Designing a nanobody against a hemerythrin-like protein

The target is a hemerythrin-like domain-containing protein from Albimonas: MTDEPVDTPDPGADPGPETGPGGDTGLATRPGLPEDLRYLLGAYPRRIWGDHPNFGPVTRFYLDRHAMFREAMSVMQRLTDEALDGARPPEAWSHDFGRIAGFFLNQLHEHHHIEDIHYFPALVRMEPGLKRGFDILDRDHHTIHDALDRFQDGATAALRALQAAPADPKRPMADIGAELTRMDRLLVRHLFDEEELVIPTMLHRGEV

The starting nanobody, numbered sequentially along its chain, is: EVQLVESGGGLVQAGGSLRLSCVASGIISSLDWMAWYRQPPGNERDWVATILDDVTLYADSVKGRFTVSRDNAKNTLYLQMNSLEPEDTATYYCWDGDLDIWGQGTLVTVSS

Structure prediction before any mutation:
């Protein structure tokens, strides 16, 4: 029995915290989307997505955008780990981390905004049986935006602390490194589940 | 004023290669944070590749086929595109992340 977070992909059962009626759909704790919302994935498993005739510019854009967010998170974590290990000077960390963090925050907010006003409503119209799934993803966006606000505050604080040339430059970087790890877990769960609703729907019904 | 001018686009057959250039003119910081995006006909502008100091990042759709690089002496960003597919057909834009400015774009058409 384990209460560890669900990493993507992790199809195994997660016997984590107790769930009420209807299962646990909370972003921080769910092991995945409810099985009844994954019915298209049987016909449209990830391994066939790129070769499917309905895979086109919109589905490619969607996956490339998600790849951009994953890569940005990975770079921020790598820069921070290198700085904590002494392989990257704190000044060099501050310079590159600030650039990629600002870019990441702006792009993720914009992506979620477009999904909320355009993509999710269109996908629900195309596949009404998945409305509850898209409602869960929309709720995820609120949780993520709260986490992004905390990350932005923490990143700003860390960058300011390093400008003061502190005696212990590793402490501010370690603090934001912990925030990165927490946010990465939320994003990994969300992006994985989102892809498994969005892409199969567009392959099944056609691109939006 | 600072301008980014892309060039090197054109018509190429599937499996072929092209090298795009983006020349920065005017006062620029260093080409330390640059990216390539592409806009397929009738679609949104899609991220392709980023260079940030000593780090490069690529969209999954181009990984292993495209390489971003720069030549600071020439104020030029490059995108080497190999094993081109018809799905790579798009107008390609360069972006300067420090200045938040875009080039005019260069059209790449990949025929089957």
């Amino acid at each position: 029995m384990t209460d560890e977070p669900v990493d993507t992909p992790d199809p195994g059962a997660d016997p984590g915290p107790e769930t009420g009626p209807g299962g646990d759909t909370g972003l921080a704790t769910r092991p995945g989307l409810p099985e009844d919302l994954r019915y298209l994935l049987g016909a449209y498993p990830r391994r066939i997505w790129g070769d499917h005739p309905n895979f086109g510019p919109v589905t490619r854009f969607y996956l490339d955008r998600h790849a951009m967010f994953r890569e940005a998170m990975s770079v921020m974590q790598r820069l921070t780990d290198e700085a904590l290990d002494g392989a990257r000077p704190p000044e060099a960390w501050s310079h590159d981390f600030g650039r990629i963090a600002g870019f990441f925050l702006n792009q993720l907010h914009e992506h979620h905004h477009i999904e909320d006003i355009h993509y999710f409503p269109a996908l629900v119209r195309m596949e009404p049986g998945l409305k509850r799934g898209f409602d869960i993803l929309d709720r995820d966006h609120h949780t993520i935006h709260d986490a992004l606000d905390r990350f932005q505050d923490g990143a700003t604080a860390a960058l300011r602390a390093l400008q003061a040339a502190p005696a212990d430059p590793k402490r501010p970087m370690a603090d934001i490194g912990a925030e990165l790890t927490r946010m990465d877990r939320l994003l990994v769960r969300h992006l994985f589940d989102e892809e498994e609703l969005v892409i199969p729907t567009m392959l099944h019904r056609g691109e939006v | 004023e600072v301008q980014l001018v892309e060039s090197g686009g054109g018509l190429v057959q599937a499996g072929g290669s092209l090298r795009l250039s983006c020349v920065a003119s005017g006062i620029i910081s260093s080409l330390d944070w640059m990216a390539w995006y592409r806009q397929p006909p009738g679609n949104e502008r899609d991220w392709v590749a980023t260079i940030l100091d000593d780090v490069t990042l690529y969209a999954d759709s181009v990984k292993g086929r495209f390489t971003v690089s720069r030549d600071n002496a020439k104020n030029t960003l490059y995108l080497q595109m190999n094993s081109l597919e018809p799905e790579d057909t798009a107008t390609y834009y360069c972006w300067d992340g420090d200045l938040d400015i875009w080039g005019q774009g260069t059209l790449v058409t990949v025929s089957s």

None of these binders has been made or assayed, so every structure and outcome is a prediction.

What does W33L do in the binder's CDR1? It is predicted to improve binding and joins the parent sequence, the best design so far. W33 rests against target R99 and F103, which leucine only grazes, but neighboring binder D32 gains a hydrogen bond to target H95. The smaller side chain may let the loop settle more favorably.

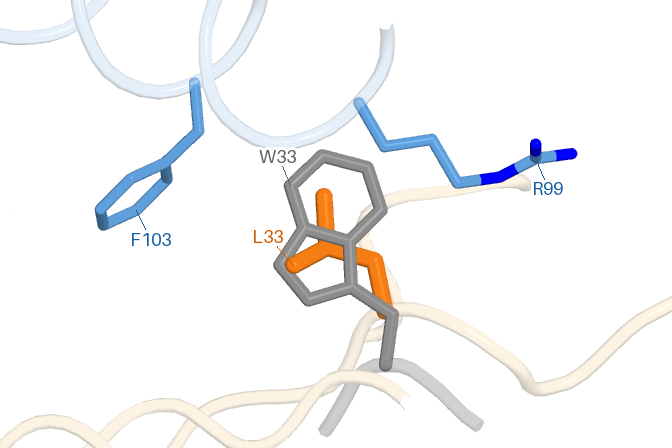
W33L is shown beside target R99 and F103, with the old side chain gray, the new one orange and target residues blue. Only one of the repeated predictions is pictured each time, with dashes for its possible hydrogen bonds; only those that persist from model to model count as bonds in the text.

How do V55I in CDR2 and L99R in CDR3 fare together? The calculation favors this candidate, and both mutations are kept. Valine meets only target V75, while the larger isoleucine also reaches L79 and D96. Binder position 99 has no lasting contact with the target as either leucine or arginine.

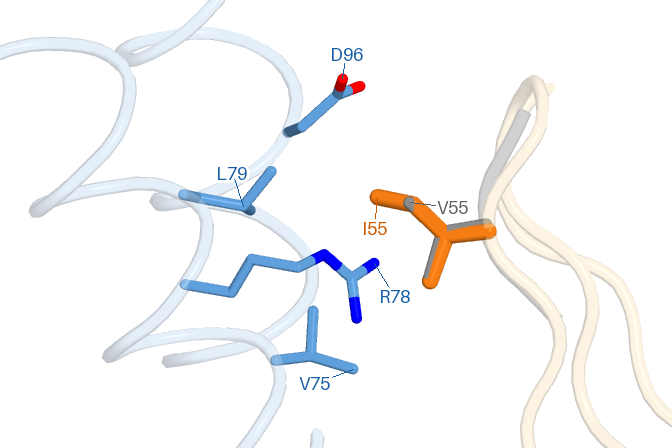
V55I is shown with target V75, R78, L79 and D96.

What follows from L52W in CDR2? It is predicted to impair binding severely. L52 nestles against target D96, R99 and I100, whereas the tryptophan version cannot be placed reliably on the target. The double ring is probably too bulky for this spot.

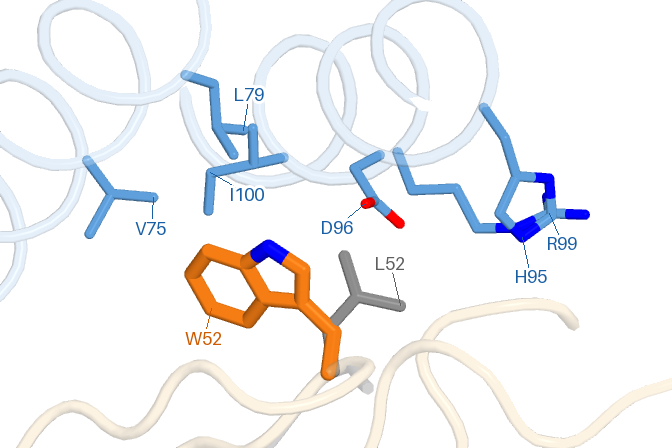
L52W is shown among target residues including D96, R99 and I100.

What if I55V restores the original valine? Predicted binding hardly changes, and the parent sequence keeps I55. Valine retains target V75 and gives up L79 and D96, so that extra reach seems to matter little. The earlier gain may therefore owe something to L99R, though the contacts do not explain how.

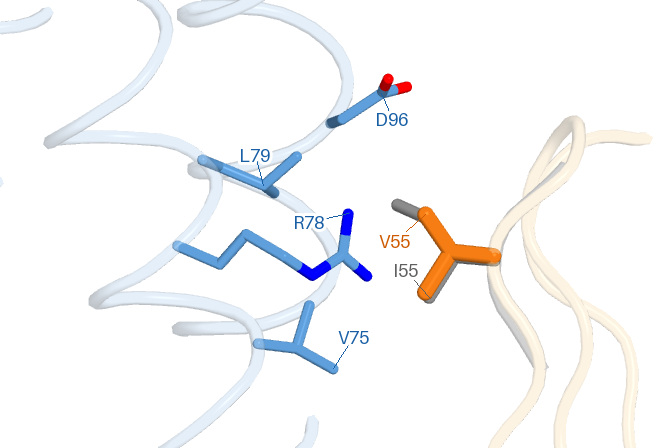
I55V is shown with target V75, R78, L79 and D96.

How does the binder respond to L57I in CDR2? This mutation is predicted to boost binding and is carried forward. Leucine touches target E71, A72 and V75, and isoleucine keeps only E71. Elsewhere, binder L33 now meets target R99 and binder W47 meets E71, while binder D54 no longer sits near the like-charged target D96. These adjustments may outweigh the losses, which include a hydrogen bond from binder D53 to target H95.

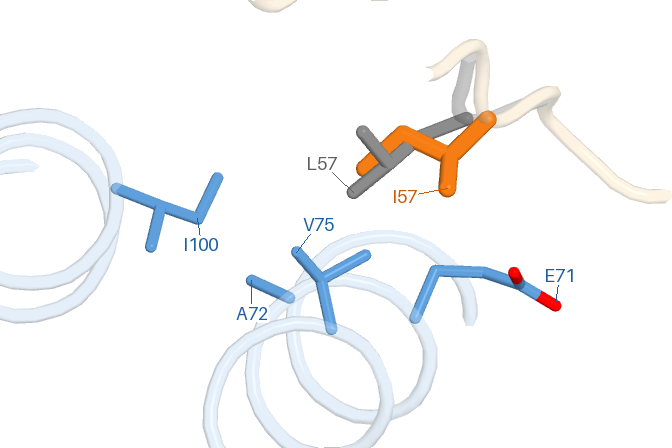
L57I is shown with target E71, A72, V75 and I100.

What comes of pairing Y58Q in CDR2 with D98Y in CDR3? The candidate is strongly disfavored by the calculation. Binder Y58 only brushes target E71, but D98 forms a salt bridge with target R99. Neither replacement holds a contact, and the binder shifts position. Losing the charge pair is a plausible cause, although the two mutations are not separated.

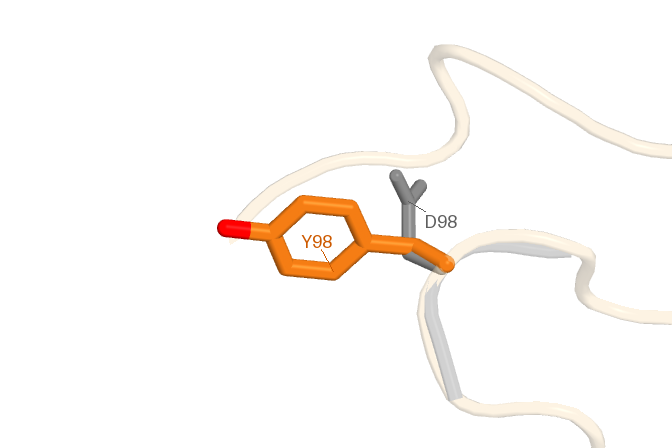
D98Y is shown with the old binder laid onto the new pose and no target residue near enough to draw.

What happens with A59H in CDR2 plus W95Y in CDR3? Together they are predicted to diminish binding greatly. In the parent sequence, A59 lies against target D64 and W95 against target F103; the candidate yields no dependable arrangement. Histidine may crowd a space suited to alanine, but either mutation could be responsible.

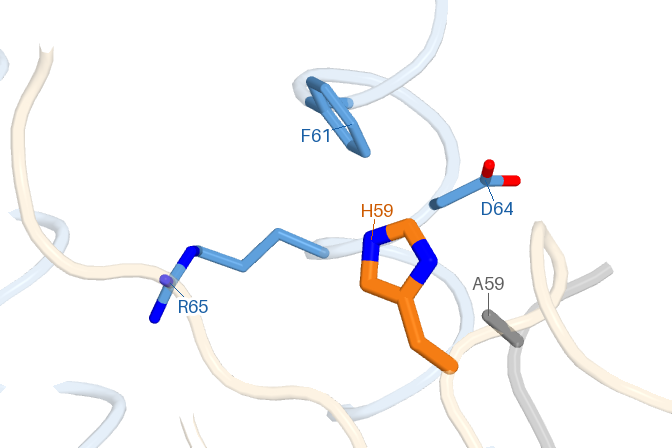
A59H is shown with target F61, D64 and R65.

How does I57N fare? The calculation disfavors it heavily. Isoleucine leans on target E71, while asparagine leaves the binder without a convincing placement. Since both leucine and isoleucine support an interface here, this stretch of target helix appears to need a nonpolar partner.

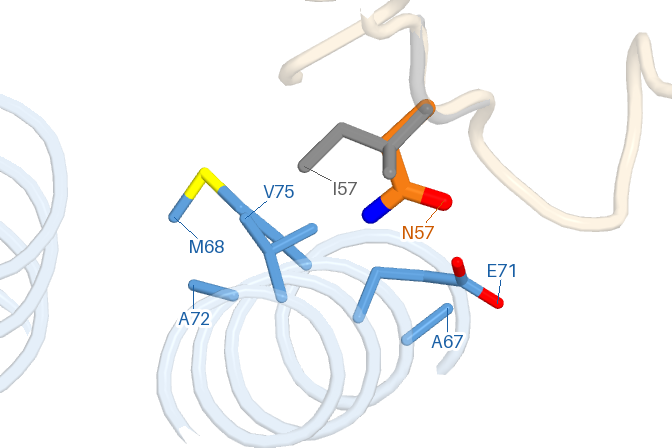
I57N is laid onto the earlier design's pose, near target M68, E71, A72 and V75.

What is the effect of combining L33Y with A59H? The pair is predicted to impair binding sharply. Binder position 33 trades target R99 for contact with I100 and a hydrogen bond to E71, while position 59 leaves target D64 and just reaches R78. The binder has moved, and its D32 loses the hydrogen bond to target H95. The new contacts apparently fail to repay that displacement.

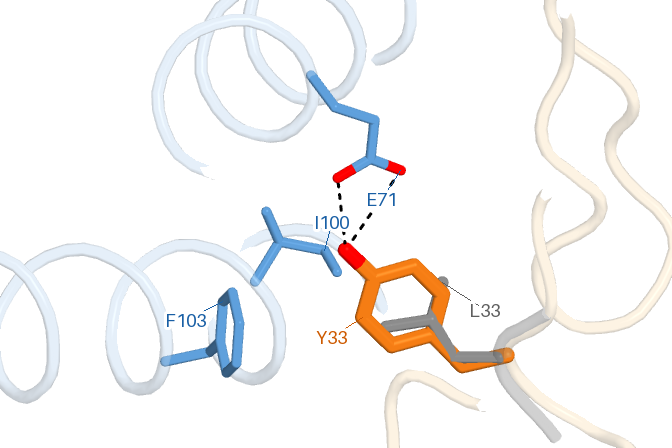
L33Y is shown with target E71, I100 and F103, the old binder laid onto the new pose.

What about L33R alone? It is predicted to diminish binding by a wide margin. Leucine sits against target R99, and with arginine no trustworthy complex emerges. A long, positive side chain would plausibly repel that target arginine.

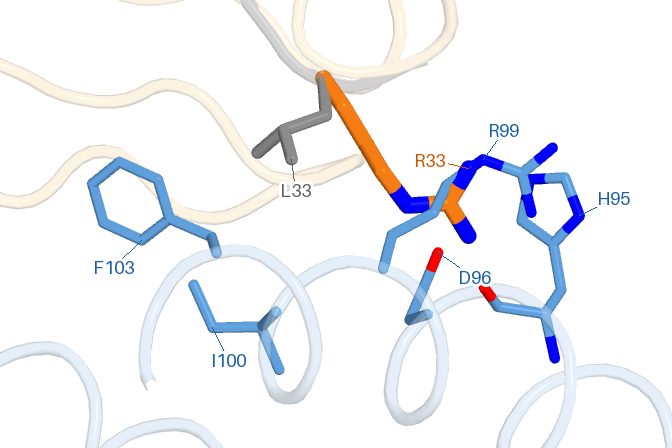
L33R is laid onto the earlier design's pose, near target H95, R99 and F103.

How does L33Y behave alongside A59Y? This candidate is strongly disfavored by the calculation. Y33 again exchanges target R99 for E71 and I100, and Y59 skims target R78 in place of D64. In the shifted complex, binder D32 loses its polar links to target H95 and R99. Added bulk may dislodge the binder, though neither mutation is tested alone.

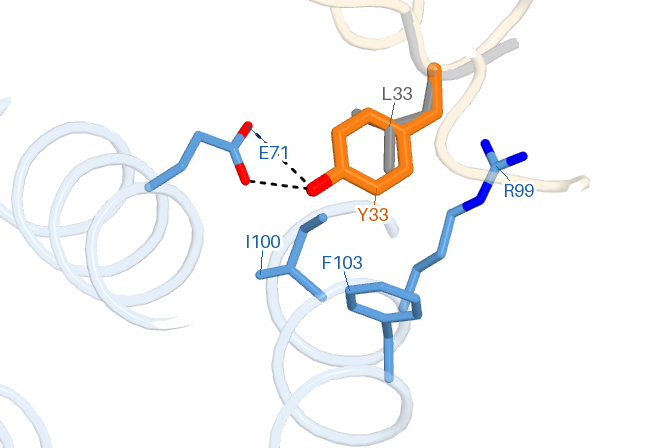
L33Y is shown with target E71, R99, I100 and F103, the old binder laid onto the new pose.

What does L52I change? Predicted binding stays about level, so L52 remains. Isoleucine keeps target R99 and I100 but drops D96, and binder T50 picks up target F103. An aliphatic side chain of the same size seems to serve equally well.

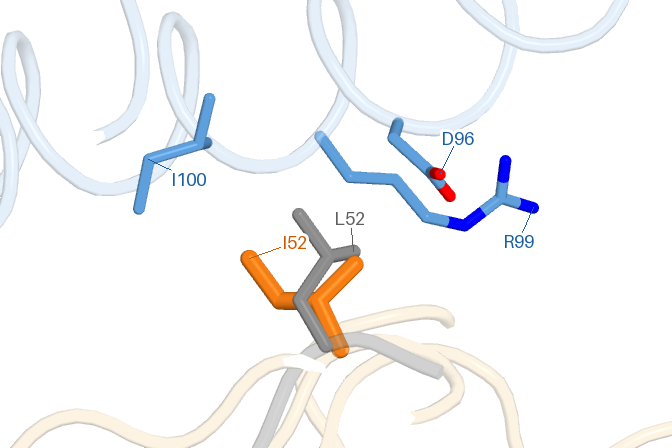
L52I is shown with target D96, R99 and I100.

Where does I55F lead? The calculation is largely indifferent, and I55 stays. In the current parent sequence isoleucine touches only target V75, whereas phenylalanine extends to R78, L79 and R88 as well. This position appears roomy, and wider contact brings no clear predicted benefit.

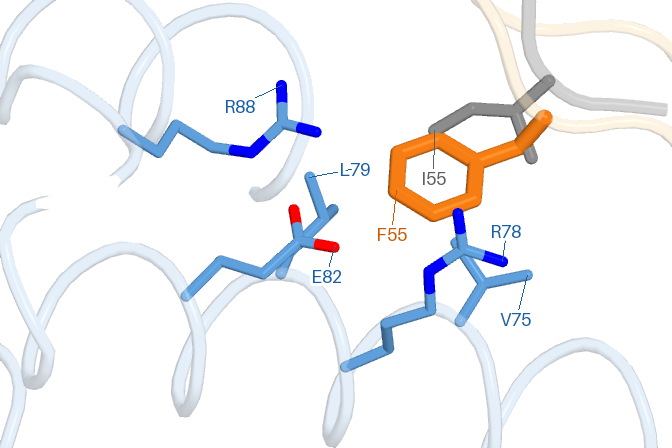
I55F is shown with target V75, R78, L79 and R88.

What does L52W do now that the parent sequence carries I57? It is again predicted to impair binding severely. This time tryptophan is placed against target R99 and I100, without leucine's contact to D96. Binder D32 loses its hydrogen bond to target H95, and binder L33 and W47 part from target R99 and E71, respectively. This suggests that the ring pries neighboring contacts apart.

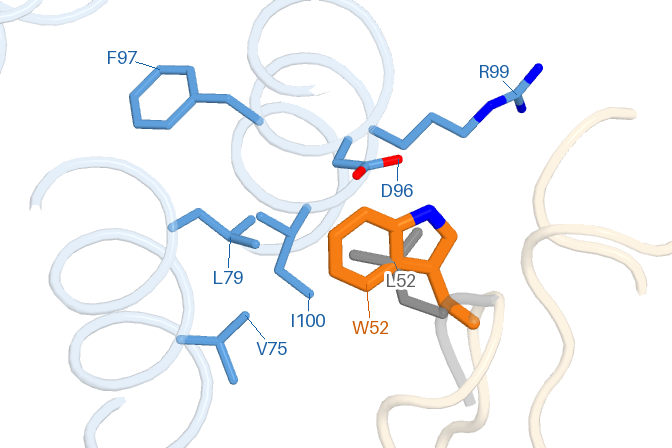
L52W is shown with target D96, F97, R99 and I100.

How is W95V received in CDR3? It leaves predicted binding essentially unchanged and is not adopted. Valine gives up tryptophan's contact with target F103, while binder D98 gains packing against target R99. The aromatic contact therefore looks dispensable, or at least replaceable.

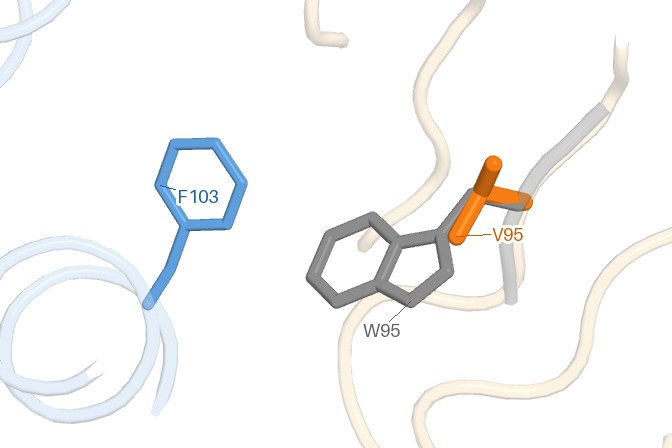
W95V is shown with target F103.

What results from Y58K? The calculation shows no real preference, and Y58 is retained. Lysine, like tyrosine, makes only glancing contact with target E71, so its opposite charge apparently goes unused. This tolerance also points toward D98Y as the likelier problem in the Y58Q and D98Y pair.

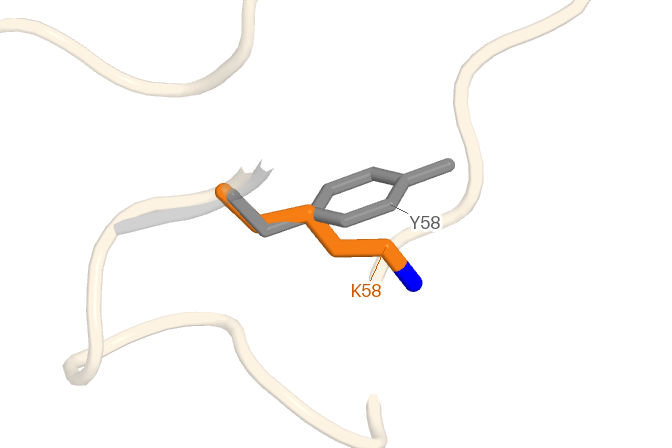
Y58K is shown with no target residue close enough to draw.

The best design carries W33L, V55I, L57I and L99R, and is predicted to improve binding greatly over the start, with a confidently modelled interface. Its sequence is: EVQLVESGGGLVQAGGSLRLSCVASGIISSLDLMAWYRQPPGNERDWVATILDDITIYADSVKGRFTVSRDNAKNTLYLQMNSLEPEDTATYYCWDGDRDIWGQGTLVTVSS

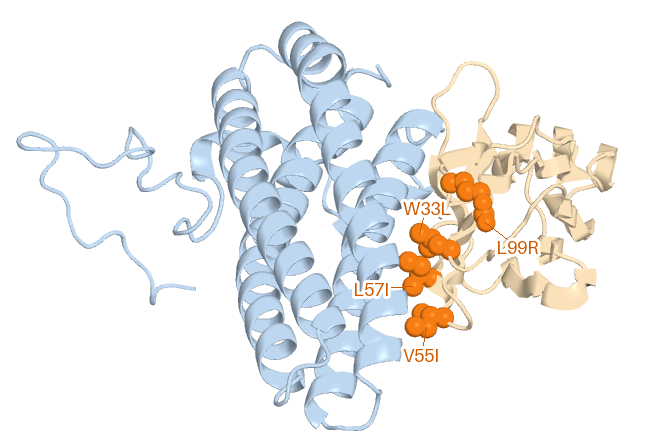
The final complex is shown with the target pale blue, the binder pale orange and the side chains that differ from the start as orange spheres.

Against this largely helical site, the predictions favor medium-sized aliphatic side chains at three binder positions: leucine at 33 against target R99, leucine or isoleucine at 52 against target R99 and I100, and isoleucine at 57 against target E71. They also support keeping binder D32 and D98 acidic, since both form salt bridges with target R99 and D32 hydrogen bonds to target H95. The framework adds contacts that no mutation probes, including binder W47 on target M68, binder S61 hydrogen bonded to target D64, and binder K63 paired with target E71.

Binder position 55 accepts valine, isoleucine or phenylalanine, 58 tolerates lysine, and 95 tolerates valine. The predictions argue against tryptophan or arginine at 33, tryptophan at 52 and polar asparagine at 57. On evidence from paired mutations only, they also discourage tyrosine at 33, rings in place of the small A59, and removal of the negative charge at 98.